# Fitting a nanobody to a bacterial GTP-binding protein

The target is a GTP-binding protein from Gammaproteobacteria, or possibly one domain of it. The site is mostly helical, with charged and hydrophobic side chains and a short adjoining loop. Every structure here was computed, and all statements about binding come from those models rather than from measurements.

Target sequence: MYGARHDLTEEFPEFARTIHTLKSSNTDFSRLLYEYDGTDKKIYGIEQMMQPVSDAYIGELKKRRLALKDRLFAILRNQH

Starting nanobody: QVQLQESGGGLVEAGGSLRLSCLGSGLIFGRKDSGWFRQAPGKEREFVASIFGIFGTTNYADSVKGRFTISRDNAKNTVYLQMSSLKPEDTAVYYCAGDDEDWRIVWGQGTQVTVSS

The two are predicted to dock like this:
Amino acid sequence: MYGARHDLTEEFPEFARTIHTLKSSNTDFSRLLYEYDGTDKKIYGIEQMMQPVSDAYIGELKKRRLALKDRLFAILRNQH
Amino acid sequence: QVQLQESGGGLVEAGGSLRLSCLGSGLIFGRKDSGWFRQAPGKEREFVASIFGIFGTTNYADSVKGRFTISRDNAKNTVYLQMSSLKPEDTAVYYCAGDDEDWRIVWGQGTQVTVSS
């Protein structure tokens, strides 16, 4: 059994072009996206390989992923 | 190849202090996650403290809040755990954790901390 990845373009398909543009043109967006994708990859790997981490640790990672997603969305919705 | 090496463990009296270090090779702590876990004999490995990503957000297990402080020095590629007000129940092997380039958790070999009463 494996969980789904939470790719940002799949979370916000209406912003796919904007995400592409901002990755190369906005340093803050690029840094946040790097951390979001990395955190998501890490959660996926932990759950797939059943690594011996505590529930508290995986819970903190999931909370961080959500916070990063919210910050990324705030940037996306403010583009004109 | 990513490798982590802990140091600074030892025997210390209850109420004492100890500083653990974790030197990384092949990874960069400043952009990824790092943390400390511990395992006492006969128990599961438990979370102690973490420092996340480029923003450096810290988290602690309830059992160590106010007593332990995680920090990192990106120039030395090193993560630290400053332990204060140590108790016998803090006795464990302490493991450093970091992330490789695929964001997979890499573990150190561990350093023994023993707190005598």

Numbering runs sequentially along each chain rather than following an antibody scheme. On the target, the site ran from Arg31 to Met49, through the loop at Gln51 to Ser54, and on to Tyr57, Leu61 and Arg64. Each mutant was built on the working design, the best one so far, and compared with it.

## CDR3 and the neighboring loops

Arg104Gln changed a CDR3 residue that only grazed the target's Met49. For binding to the target, it was predicted to be beneficial, and it entered the working design. Gln104 rested against Met49, although the binder's Trp103 lost contact with the target's Lys42. A shorter, neutral side chain probably sat more comfortably near the target's lysines.

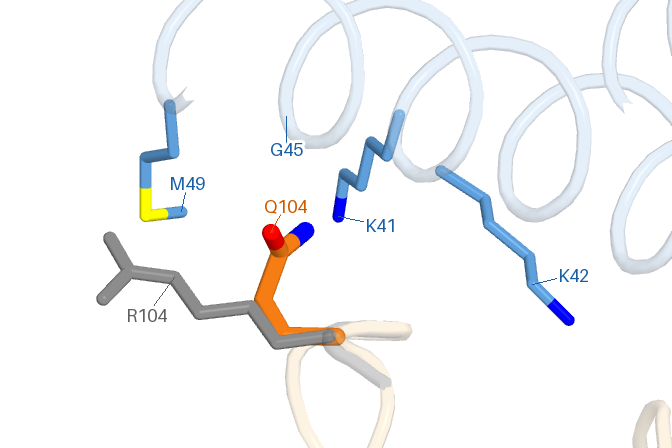
Arg104Gln near the target's Lys41, Lys42 and Met49, with the old side chain gray, the new one orange and target residues blue. The close-ups each come from a single predicted structure, whose polar contacts are dashed; the text goes by what most predictions agree on, which may be fewer bonds.

Asp33Ile/Phe52Leu replaced a CDR1 aspartate that formed salt bridges with the target's Lys42 and Arg64, and a CDR2 ring that lay against Arg64. Modeling suggested that the pair greatly loosened binding, and no reliable complex emerged. Isoleucine cannot balance those positive charges, but the smaller residue at 52 may also have mattered.

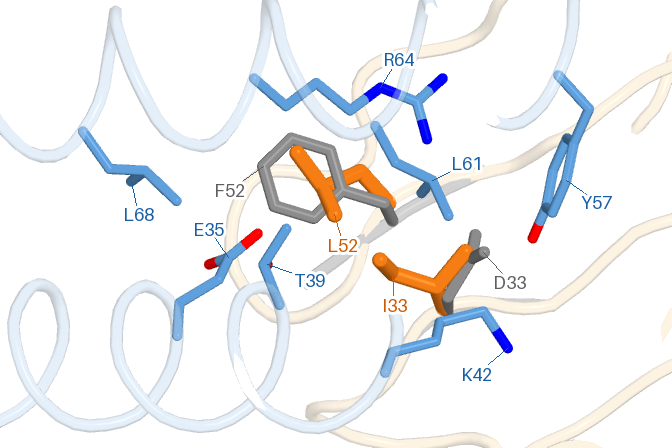
Asp33Ile/Phe52Leu with target residues including Glu35, Lys42, Tyr57 and Arg64.

Lys32Tyr/Trp103Phe altered a CDR1 lysine that brushed the target's Tyr34 and a tryptophan lying across its Tyr34, Gly38 and Lys41. Grafting these onto the working design sharply weakened its predicted grip. The binder could not be placed with confidence, and neither change could be singled out.

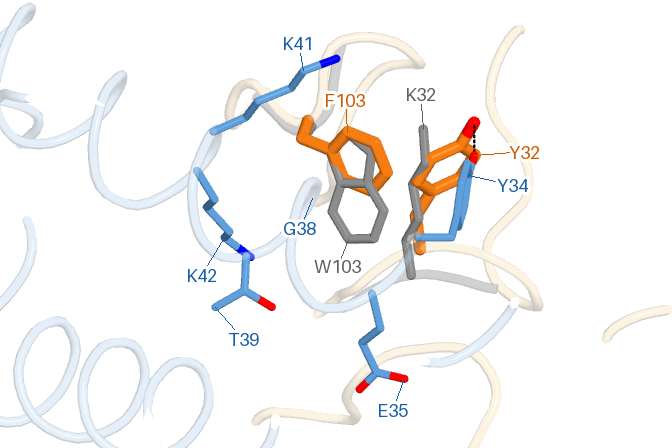
Lys32Tyr/Trp103Phe with the target's Tyr34, Gly38, Lys41 and their neighbors.

Ile105Asp changed a CDR3 side chain nestled against the target's Lys42 and Ile46. Versus the working design, it was expected to bind far worse, with no dependable pose. Even beside a lysine, the spot apparently called for a hydrophobic group, which can cover both Ile46 and the lysine's carbon chain.

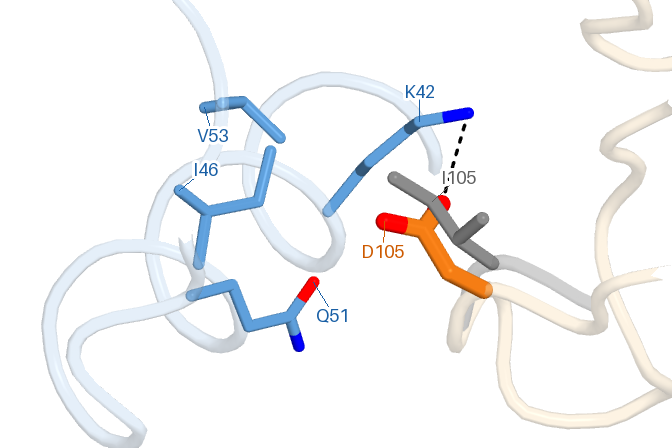
Ile105Asp near the target's Lys42, Ile46, Gln51 and Val53.

Trp103Asp swapped the ring spanning the target's Tyr34, Gly38 and Lys41 for a small acid. In this binder, it reduced predicted binding. Asp103 retained only the Gly38 contact. Glycine leaves an open patch on a helix, and a broad ring probably covered it and its flanks better.

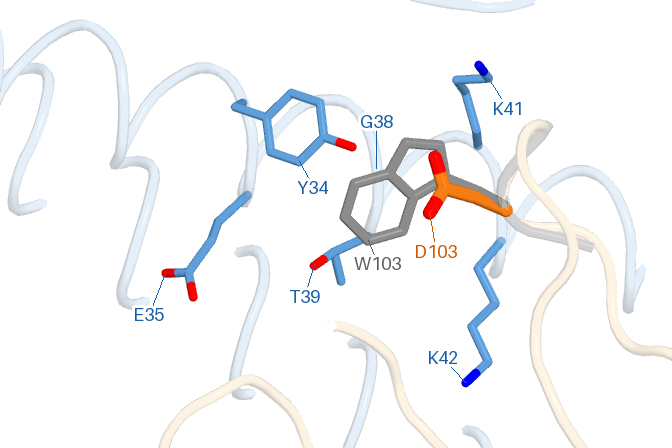
Trp103Asp against the target helix from Tyr34 to Lys42.

## CDR1 and CDR2 around Tyr34 and Glu35

Arg31Lys/Lys32Asn changed two CDR1 residues that only skimmed the target's Tyr34. This was a probable improvement in modeled binding, and both were carried forward. Lys31 settled against Tyr34, Asn32 hydrogen-bonded to it, and the binder's Phe52 and Trp103 gained contact with the target's Glu35. The pair seemed to seat the binder more snugly, though their separate contributions were unknown.

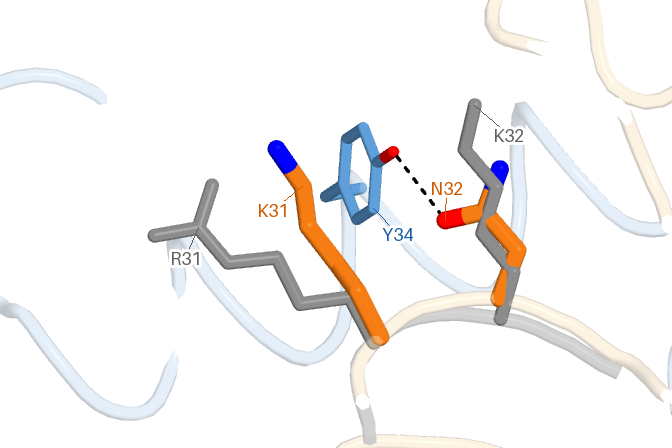
Arg31Lys/Lys32Asn beside the target's Tyr34.

Ile54His replaced a CDR2 residue that leaned on the target's Arg31. For predicted binding, it was detrimental. His54 made a backbone hydrogen bond with the target's Glu35, while the binder's Phe52 traded Glu35 for Tyr57 and Leu61. The new bond apparently did not repay the lost hydrophobic contact with the arginine.

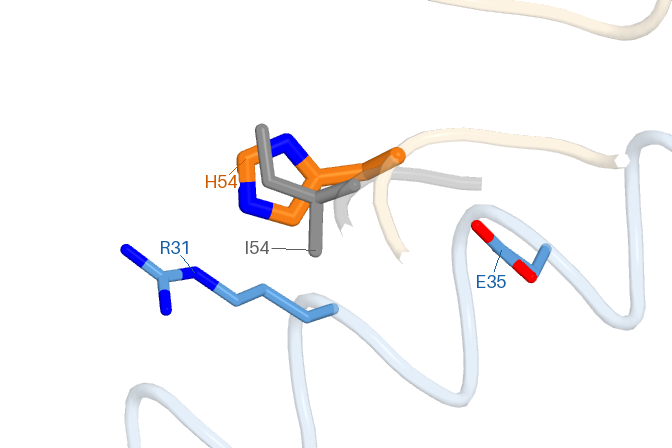
Ile54His near the target's Arg31 and Glu35.

Asn32Asp/Phe52Trp changed the binder's hydrogen-bond partner for Tyr34 and its ring between the target's Glu35 and Arg64. The prediction suggested much looser binding and gave no trustworthy arrangement. An extra acid near Glu35 or crowding by the larger ring could have been responsible.

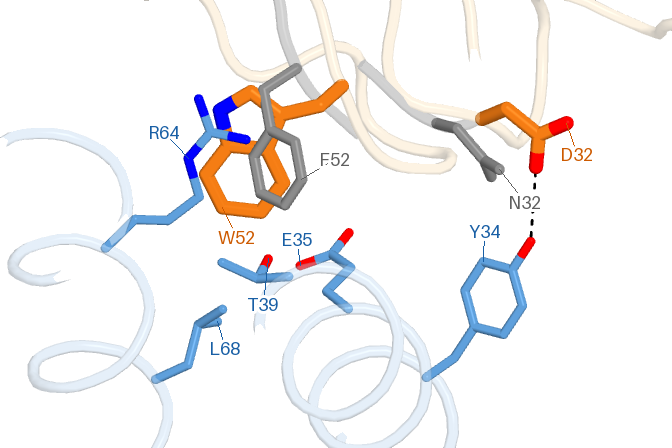
Asn32Asp/Phe52Trp with target residues including Tyr34, Glu35 and Arg64.

Lys31Arg/Gln104Arg restored two starting residues. Lys31 had rested on the target's Tyr34, while Gln104 touched its Met49 and by now hydrogen-bonded to its Lys41 backbone. Putting the arginines back loosened the modeled grip. The binder's Arg31 kept the Tyr34 contact and added a hydrogen bond, but Arg104 lost the backbone bond and hardly reached Met49. Phe52 again left Glu35. The losses at 104 fitted the earlier preference for glutamine, although position 31 could have contributed.

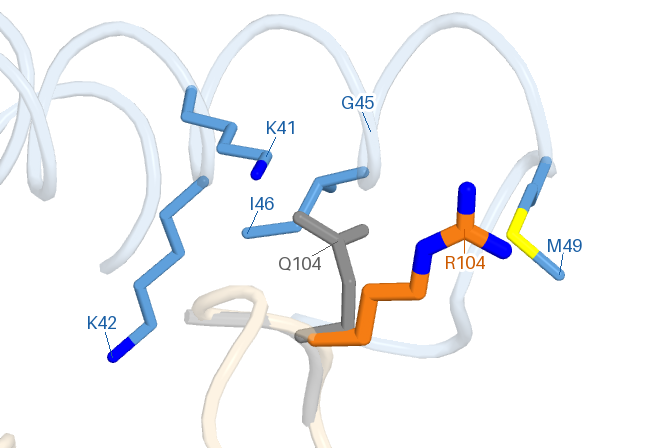
Gln104Arg near the target's Lys41, Lys42, Ile46 and Met49.

Asn32Tyr enlarged the residue hydrogen-bonded to the target's Tyr34. Versus the working design, it was predicted to bind worse. Tyr32 still bonded to Tyr34, but the binder's Phe52 moved from Glu35 toward Tyr57 and Leu61. The added bulk may have shifted how the loops sat.

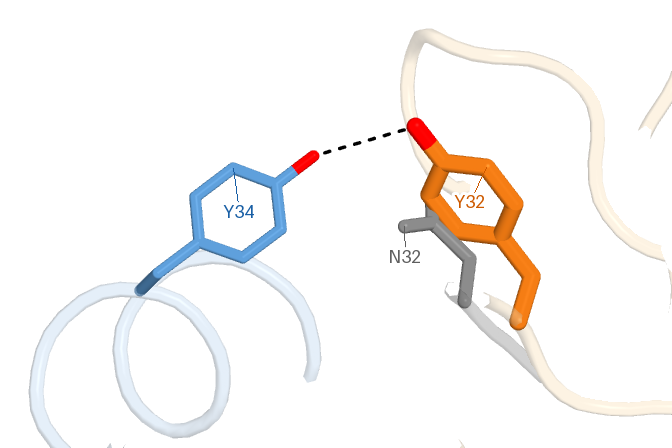
Asn32Tyr beside the target's Tyr34.

## Around the target's Lys41, Lys42 and Arg64

Ile54Ala/Asp99Glu trimmed the binder's contact with the target's Arg31 and lengthened a CDR3 acid that lay against its Lys42 in a salt bridge. In this binder, the pair greatly reduced computed binding, leaving the pose uncertain. Keeping the charge was not enough, though either the extra length or the loss of isoleucine could explain that.

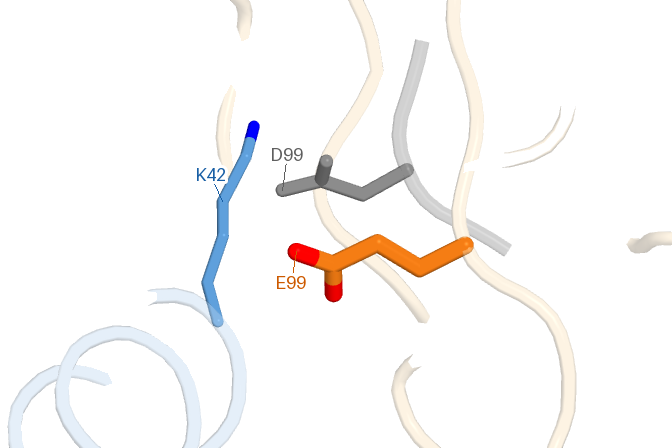
Asp99Glu near the target's Lys42.

Gly53Ala/Asp99Gln added a methyl group to a CDR2 residue just within reach of the target's Glu35 and neutralized the partner of its Lys42. The models pointed to a severe impairment, with no convincing complex. Glutamine cannot form the salt bridge, and alanine may also have strained the loop.

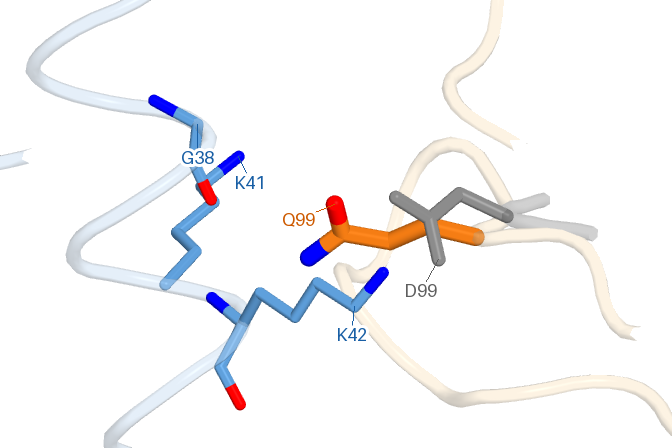
Asp99Gln, laid onto the earlier design's pose, near the target's Gly38, Lys41 and Lys42.

Asp99Gly, by itself, removed the side chain paired with the target's Lys42. For binding, it was predicted to be highly detrimental, and the binder had no reliable placement. This isolated position 99 and suggested that the salt bridge was an anchor, although glycine may also have made CDR3 floppier.

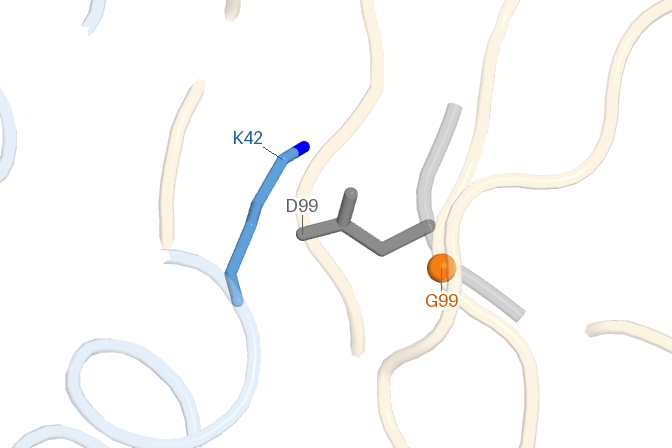
Asp99Gly near the target's Lys42.

Phe52Tyr/Asp99Asn added a hydroxyl to the ring touching the target's Glu35 and Arg64 and turned the acid facing its Lys42 into an amide. Modeling suggested far looser binding, again without a credible pose. Asparagine keeps aspartate's shape but not its charge, which fitted a need for the salt bridge, though the tyrosine's effect could not be separated.

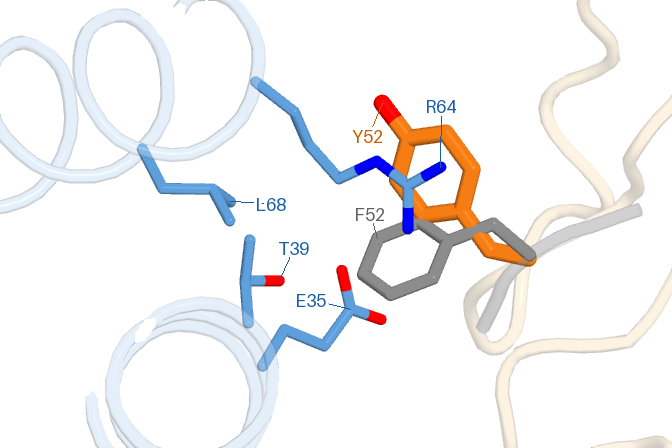
Phe52Tyr near the target's Glu35, Thr39, Arg64 and Leu68.

Asp102Thr changed a CDR3 residue at the fringe of the target's Lys41. Grafting it onto the working design weakened the expected grip. Thr102 was just as peripheral, while the binder's Phe52 exchanged Glu35 for Leu61. The local contacts did not explain the result, though longer-range attraction to the lysine may have been lost.

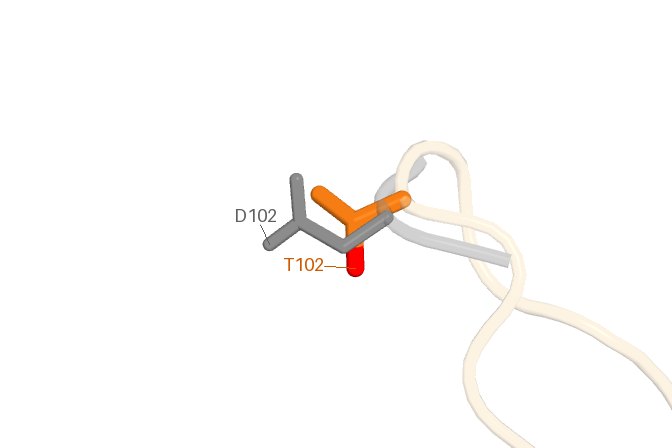
Asp102Thr, with no target residue close enough to be drawn.

Asp33Glu lengthened the CDR1 acid bridging the target's Lys42 and Arg64. Versus the working design, it was predicted to bind better, and it was kept. Glu33 preserved both salt bridges and added a hydrogen bond to the target's Tyr57, probably thanks to its longer reach.

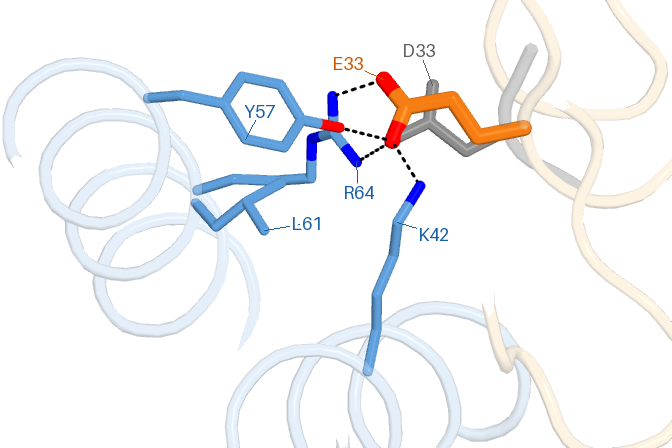
Asp33Glu among the target's Lys42, Tyr57, Leu61 and Arg64.

## The assembled interface

The best design combined Arg31Lys/Lys32Asn/Asp33Glu/Arg104Gln. It was predicted to bind far better than the start, with a confidently modeled interface.

Final nanobody: QVQLQESGGGLVEAGGSLRLSCLGSGLIFGKNESGWFRQAPGKEREFVASIFGIFGTTNYADSVKGRFTISRDNAKNTVYLQMSSLKPEDTAVYYCAGDDEDWQIVWGQGTQVTVSS

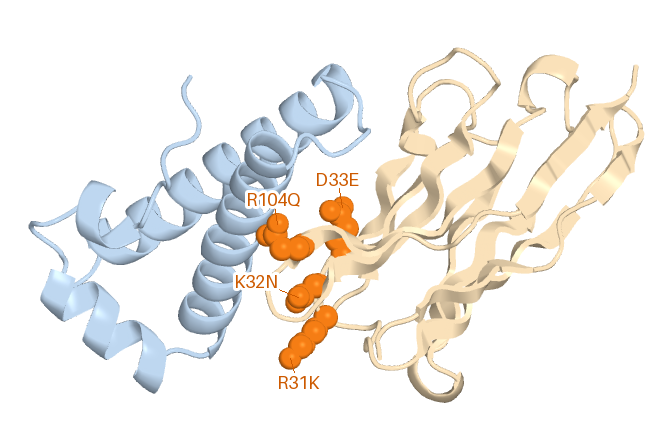
The final complex, with the target pale blue, the binder pale orange and the side chains that differ from the start as orange spheres.

## What this target wants

The predictions favored acids facing the target's Lys42 and Arg64: aspartate at binder position 99 and glutamate at 33. Beside them, they favored broad or hydrophobic side chains, with Trp103 over the target's Gly38, Ile105 against its Ile46 and Ile54 against its Arg31. At the edges, the preferred residues were amides, with Asn32 bonding to the target's Tyr34 and Gln104 to its Lys41 backbone. The framework's Phe37, Arg45, Phe47 and Trp107 covered the target's loop and Tyr57, but were never varied.

The models argued against removing the acids at 99 or 102, putting acids at 103 or 105, and using tyrosine at 32, histidine at 54 or arginine at 104. Keeping Phe52 looked prudent, although it was only ever changed alongside another residue. Its contact with the target's Glu35 vanished in several mutants with weaker predicted binding, which may be a sign of altered seating rather than its cause.